# Fitting a minibinder to a bacterial ester cyclase

The starting design is a 65-residue minibinder set against a bacterial ester cyclase.

Target sequence: MTRGELNEIINNFFEAMNQYDVEKMGEFCTEDIVADEVAEPEPFSGVDAFKQAYSDLFQGYPNCTVKVEECSVDGSAVICQVRWRATNSGPFRGAEPTGKDVDLRIAYFFKLKDGKISRITEYYDVATLLVQQGQLEL

Starting binder sequence: SLPDNVARLKTTIKGHDIIADWDFVEGRAYIFMDGEEKASEDADSLIRAFKVLISEGKKLVEEAE

Folding the sequences together gives this model.
């Protein structure tokens, strides 16, 4: 695939995220996609689990936005720096809503296979998130 | 002020104050409900400590009701 084709796929994926369209997000993914949120101790697999994770995210943060600030292509990999802004107005991962704003910088590493996303690795600062939520004191 | 090796996590569940004092050197979280220590669990990362806060907090609140 060309750089332009890879960039288009990833931009369309983030557009689907900004529309909270988990079905469309899943259409960009392989059935066996690996989701590796590095803050979590274990990655997980499967497009259905991936879509459920984003459905849960959008329930907790129904007004969230992702702004792509930079993307780079290296072979079949795409690496993006994004800004994620939201308000925790719904329940998320068993926690009651805090009502507080989130403003996070996130690094996404995408691997593509046959024109679909086969792995997403995501880095962000958990301590920043929890401090913004009033849930962590150091 | 907290000891140097402790981070405090907190949330509210059904009106109860739930706190986890996470000793990140020991890798253990000490769970308090409404100021009283109720449990402790292993936690080897910040996100694990937060998950422990939520899961143990929910159990404690359910038991109190």
């Amino acid at each position: 695939m060309t750089r332009g084709e890879l960039n288009e796929i990833i931009n369309n994926f983030f557009e689907a995220m900004n529309q909270y369209d988990v079905e469309k997000m899943g259409e960009f993914c392989t059935e066996d996609i690996v989701a590796d949120e590095v803050a979590e101790p274990e990655p997980f697999s499967g497009v259905d689990a991936f879509k459920q994770a984003y459905s849960d995210l959008f329930q907790g943060y129904p007004n969230c936005t992702v702004k792509v600030e930079e993307c780079s292509v290296d072979g079949s990999a795409v690496i993006c720096q994004v800004r994620w802004r939201a308000t925790n107005s719904g329940p998320f991962r068993g926690a009651e809503p805090t009502g507080k704003d989130v403003d996070l910088r996130i690094a996404y590493f995408f691997k593509l296979k046959d024109g679909k996303i086969s792995r997403i690795t995501e880095y962000y600062d958990v301590a920043t998130l929890l401090v913004q939520q009033g849930q962590l004191e150091l | 002020s907290l000891p140097d090796n402790v981070a405090r996590l907190k949330t509210t569940i059904k009106g109860h104050d739930i706190i986890a004092d996470w000793d990140f050197v020991e890798g253990r979280a000490y769970i308090f409900m409404d100021g009283e220590e109720k449990a402790s669990e292993d936690a080897d990362s910040l996100i694990r400590a937060f998950k422990v806060l939520i899961s143990e907090g929910k159990k404690l609140v359910e038991e109190a009701e």

The binder's first strand runs along the target's C-terminal tail, with R8 and K10 making backbone hydrogen bonds to target E137 and Q135. Between them, binder L9 rests on target L136. From the binder's helix, L46 and F50 meet the target's hydrophobic surface around L130, I47 and K51 face target E40, and I54 and K58 reach the target loop around G94.

Every structure and binding outcome here comes from computation, with nothing measured. Each variant is built on, and compared with, the best design so far, called the parent sequence.

## 1. F50L

F50L is predicted to be a major setback. In the binder's helix, phenylalanine touches target L130 and Q135, whereas leucine reaches only L130. Binder I54 also loses its hold on target G94 and A95. Leucine is hydrophobic too, so the likely shortfall is the size and flat shape of the ring.

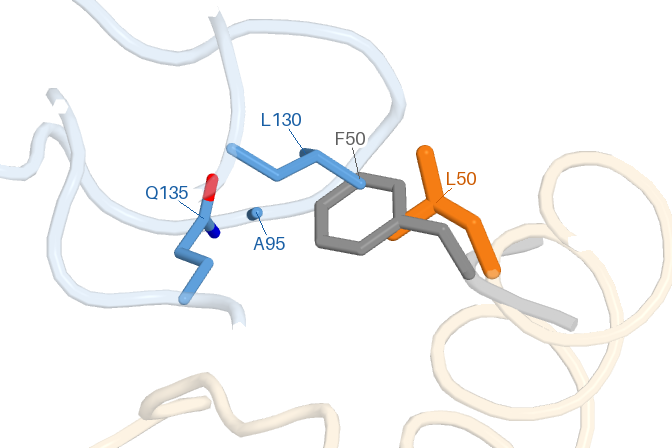
Binder edit F50L near target A95, L130 and Q135, with the old side chain gray, the new one orange and target residues blue. Dashes in these pictures mark polar contacts in a single prediction; the text goes by what most predictions agree on, which may be fewer bonds.

## 2. K10E

With K10E, the parent sequence remains the better predicted binder. The strand keeps its backbone bond to target Q135, but a salt bridge to target E137 gives way to two neighboring negative charges. Their repulsion is a plausible cause. Side-chain packing against the target's tail also dwindles, at both binder positions 8 and 10.

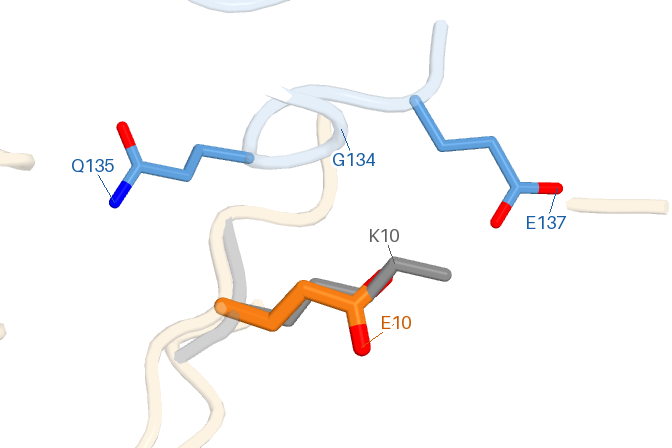
K10E beside target G134, Q135 and E137.

## 3. R8Y+T12N+I13N

In silico, R8Y+T12N+I13N should lower affinity. Tyrosine preserves arginine's backbone bond and packing with target E137, and binder positions 12 and 13 only graze target E96 before and after. Binder K58 stops packing against target G94, but these small differences do not clearly explain the result.

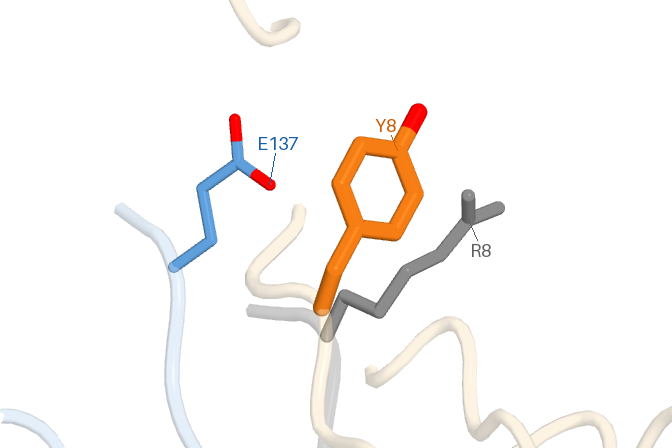
R8Y next to target E137.

## 4. L2I+R8H+I47R

Once L2I+R8H+I47R is introduced, the binder is expected to bind more loosely. Binder positions 2 and 8 keep their contacts with target E137. In the helix, I47 simply leans on target E40, whereas arginine forms salt bridges to target E37 and E40 and a hydrogen bond to Y124. It also approaches the target's positive R93, which may offset those gains, though no single edit can be blamed.

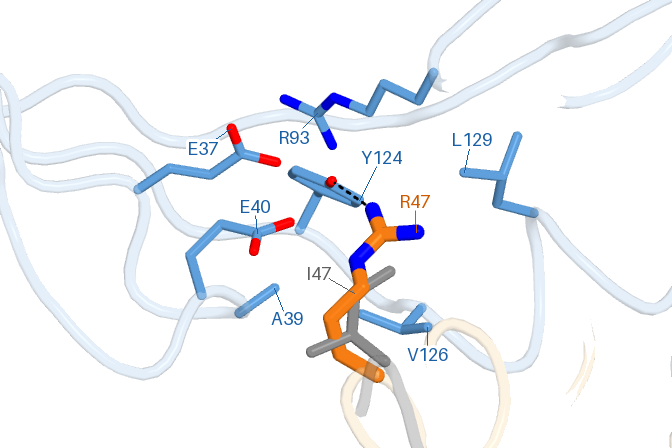
I47R among target residues including E37, A39, E40, R93 and Y124.

## 5. K10M

K10M comes out as a roughly neutral change in the prediction. Methionine gives up the salt bridge to target E137, but keeps the backbone bond to Q135 and lies against L136 and E137. Binder R8 loses its packing on target E137, just as with K10E. Together, the two variants suggest that position 10 can do without a positive charge but suffers from a negative one. The parent sequence stays.

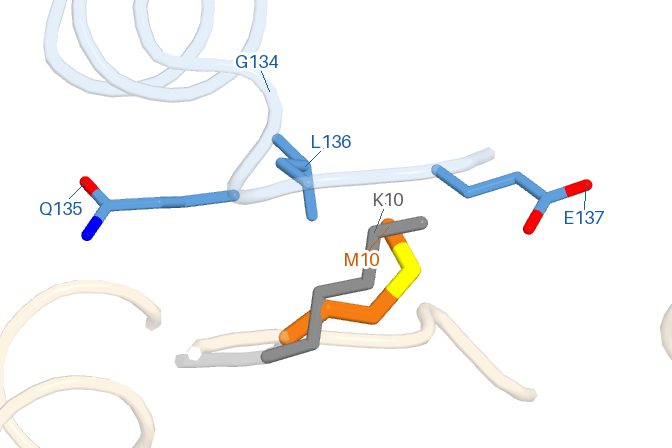
K10M alongside target G134, Q135, L136 and E137.

## 6. L9K+F50L+K51A

Against L9K+F50L+K51A, the parent sequence is by far the better predicted binder. The variant cannot be placed reliably on the target, so its contacts are unknown. It puts a charge where binder L9 meets target L136, removes the lysine that pairs with target E40, and repeats F50L, which is costly even alone.

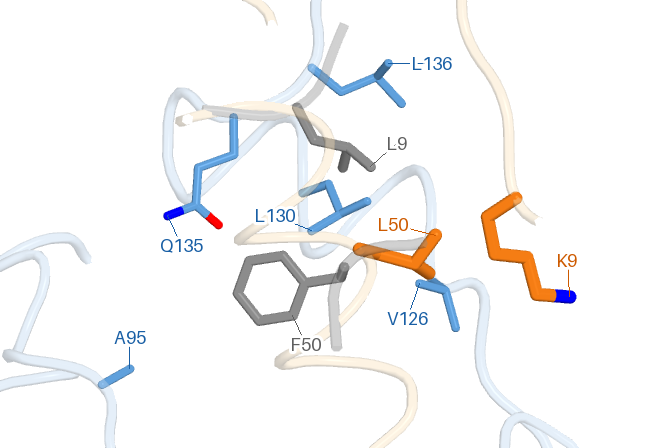
F50L and L9K with target A95, V126, L130, Q135 and L136.

## 7. L2I+K51R+K58M

L2I+K51R+K58M should, by computation, reduce affinity. Binder I2 still touches target E137. R51 keeps the salt bridge to target E40 but presses against the like-charged R93, while M58 touches target G94 without lysine's hydrogen bond to its backbone. Either the repulsion or the missing bond could contribute.

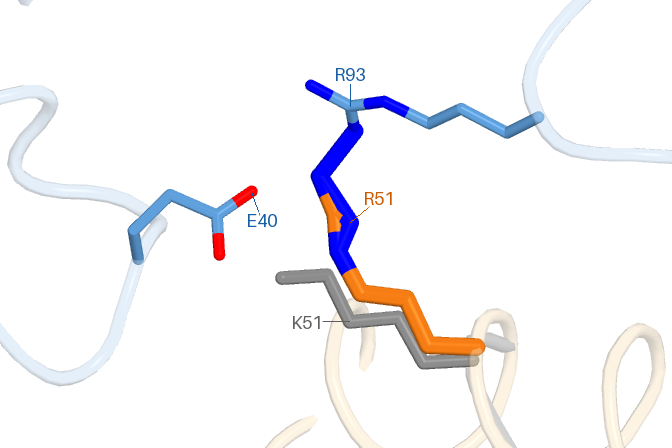
K51R near target E40 and R93.

## 8. L2H+R8N+L9R+K10Q

With L2H+R8N+L9R+K10Q in place, modelled binding is much looser. All these edits alter binder residues that contact the target's tail, and no dependable binding position emerges. As in variant 6, a charged side chain replaces the leucine against target L136. That is a reasonable suspect, although neither variant isolates it.

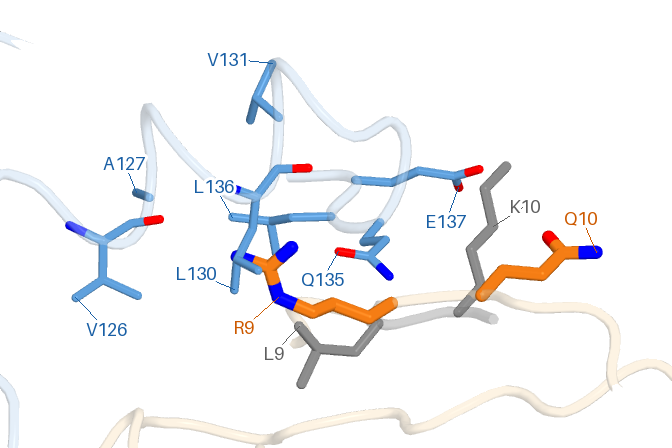
L9R and K10Q laid onto the parent sequence's pose, near target residues including L130, Q135, L136 and E137.

## 9. L46F

The prediction for L46F is a severe setback. At the start of the binder's helix, leucine nestles among target V126, A127, L130 and L136. Phenylalanine retains only V126 and L136. The bigger, rigid ring apparently fits this patch less well than a branched side chain.

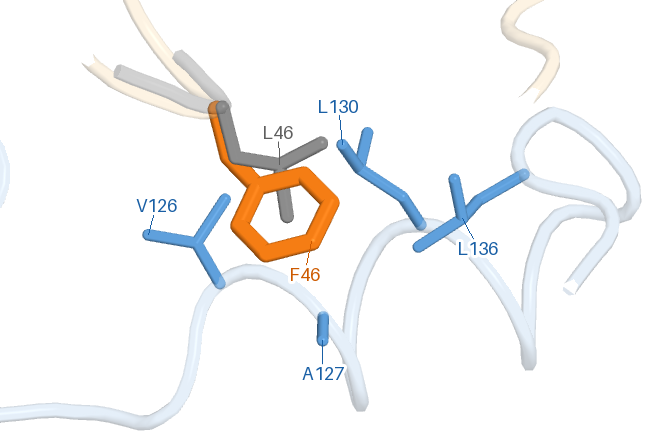
L46F against target V126, A127, L130 and L136.

## 10. K10A+I13K+L46A+K58G

If K10A+I13K+L46A+K58G goes ahead, the parent sequence is expected to outperform it by a wide margin. The modelled complex is too uncertain to read contacts from. Binder I13 hardly meets the target, but the other edits strip away side chains that engage target E137, the L130 patch and G94. Their combined loss may leave too little to hold the binder.

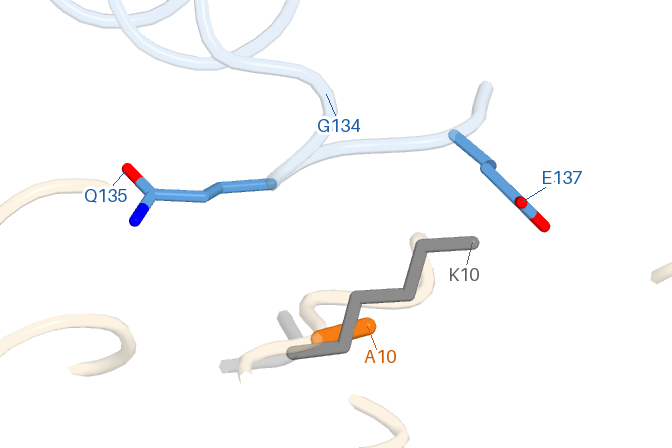
K10A near target G134, Q135 and E137.

## 11. I47V

In silico, I47V should raise affinity. Isoleucine touches target E40, while valine, one carbon smaller, settles against target A39 and V126. A compact side chain seems to let this part of the binder's helix meet nonpolar neighbors more comfortably. This variant becomes the parent sequence.

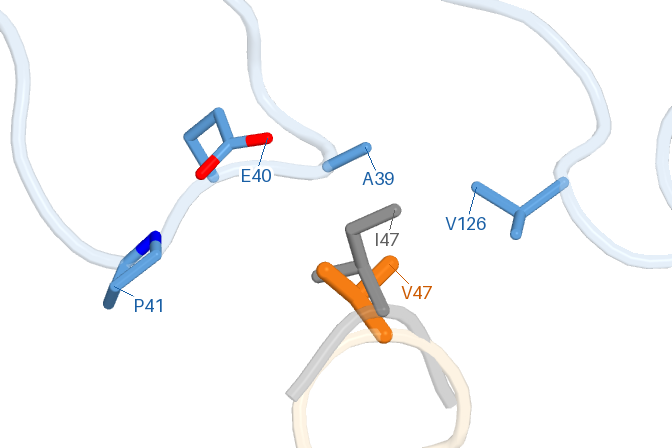
I47V with target A39, E40, P41 and V126.

## 12. F50Y+K51H+K58Q

Once F50Y+K51H+K58Q is adopted, the binder is predicted to bind more tightly. Y50 keeps an aromatic ring on target L130, though it no longer touches Q135. H51 exchanges the salt bridge to target E40 for packing on P41, and Q58 hydrogen-bonds to the backbone of target R93 instead of G94.

Elsewhere, binder T12 gains a backbone bond to target E96 as K14 loses one. Binder K10 adds a bond to target Q135, L2 reaches target L138, and I54 leaves target G94. The benefit may come from this broader resettling, and it cannot be assigned to one edit. All three are carried forward.

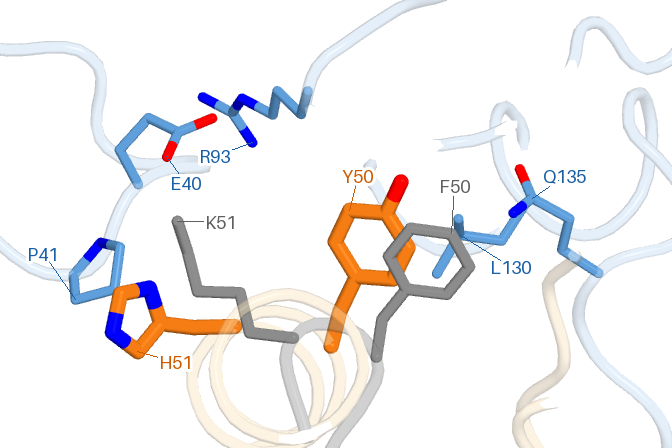
F50Y and K51H with target E40, P41, R93, L130 and Q135.

## 13. K10R+T12K+D17N+K59R

K10R+T12K+D17N+K59R is a predicted improvement. On the first strand, R10 preserves the bonds to target Q135 and the salt bridge to E137, while K12 preserves the backbone bond and packing with target E96. Binder K14 regains its bond to E96, and binder positions 17 and 59 have no lasting target contact before or after. Added positive charge may suit this acidic surface, but the contacts say little. All four edits join the parent sequence.

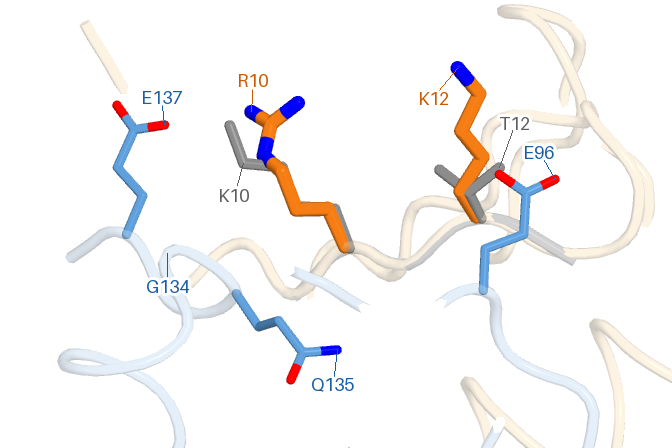
K10R and T12K beside target E96, G134, Q135 and E137.

## 14. R10K+K12T+A39L+V47I

Faced with R10K+K12T+A39L+V47I, the parent sequence is still the better computed binder. Three of these edits restore starting residues. Binder K10 here lacks the salt bridge to target E137, T12 keeps the contacts with target E96, and binder position 39 stays off the interface. Both I47 and binder R48 lose touch with target P41. This agrees with the earlier preference for valine, although the effects are mixed together.

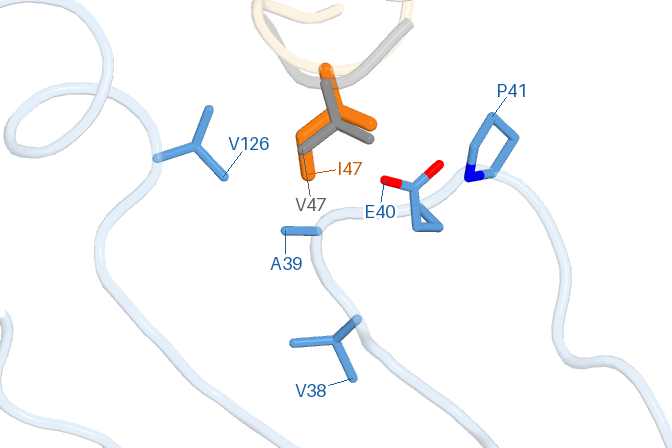
V47I with target V38, A39, E40, P41 and V126.

## 15. A7E

A7E should lower affinity in silico. Either residue at this strand position only brushes target L136, E137 and L138, yet the binder's neighboring residues are affected. Target E137 loses its packing with L2, its backbone bond with R8 and its salt bridge with R10, while binder T11 gains a hydrogen bond to target Q135. The new negative charge probably unsettles the acidic tail.

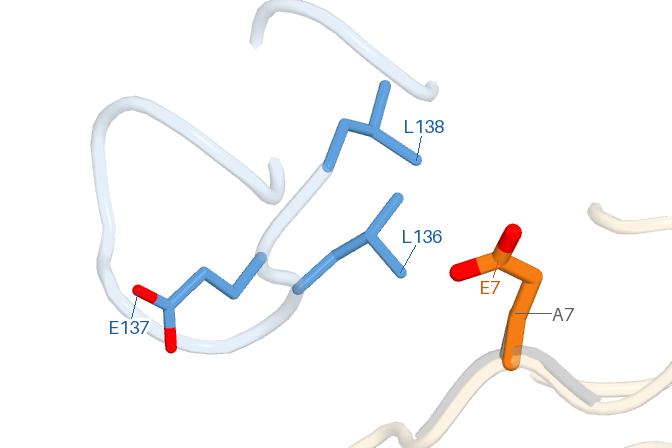
A7E near target L136, E137 and L138.

## 16. A7L+R8L+L9M+Q58E

With A7L+R8L+L9M+Q58E, predicted binding becomes far looser, and no trustworthy complex is obtained. The edits remodel the binder strand facing target L136 and E137. They also replace the glutamine that bonds to the backbone of target R93 with glutamate, which normally cannot donate a hydrogen bond. Which change matters most is unresolved.

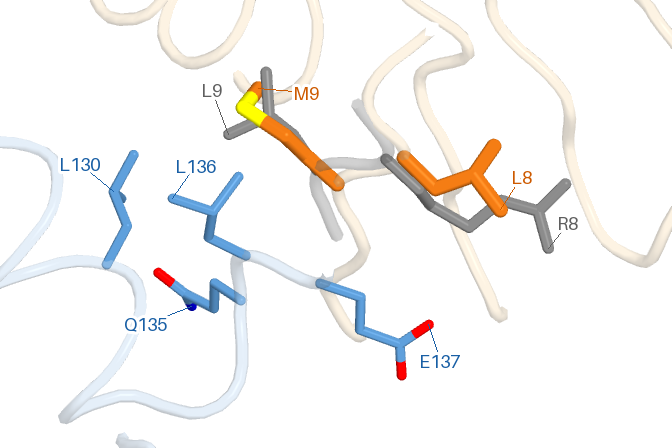
L9M and R8L with target L130, Q135, L136 and E137.

## What this target wants from a binder

The best design is variant 13, which carries K10R+T12K+D17N+I47V+F50Y+K51H+K58Q+K59R. It is predicted to bind far better than the starting design, with a confidently modelled interface.

Final binder sequence: SLPDNVARLRTKIKGHNIIADWDFVEGRAYIFMDGEEKASEDADSLVRAYHVLISEGQRLVEEAE

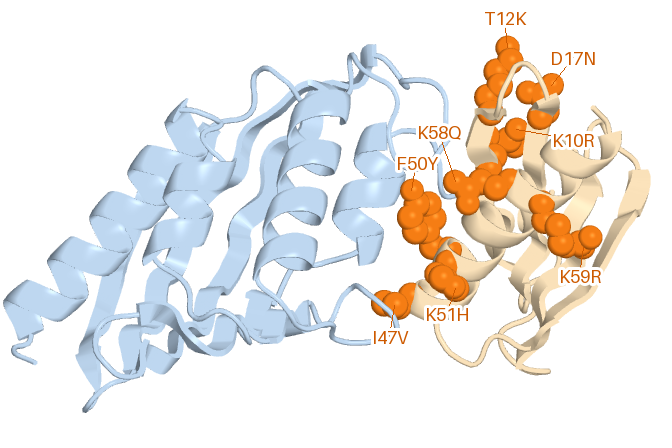
The final complex, with the target pale blue, the binder pale orange and side chains that differ from the start as orange spheres.

The predictions favor a binder strand that pairs through its backbone with target Q135, E137 and E96, using positions 8, 10 and 12. Position 10 suits arginine or lysine and tolerates methionine. Leucine at 9, against target L136, looks worth keeping, although it is only ever changed alongside other residues.

On the binder's helix, they favor leucine at 46 for the target's V126, A127, L130 and L136 patch, a compact valine at 47 by target A39 and P41, and an aromatic ring at 50 over target L130. With less certainty, they support histidine at 51 against target P41 and a hydrogen-bond donor at 58 for the target's backbone around R93.

The clearest things to avoid, by these predictions, are phenylalanine at 46, leucine at 50, and glutamate at 7 or 10 near target E137. Combined edits also caution against a charge at 9, and against arginine at 47 or 51, where it comes close to target R93.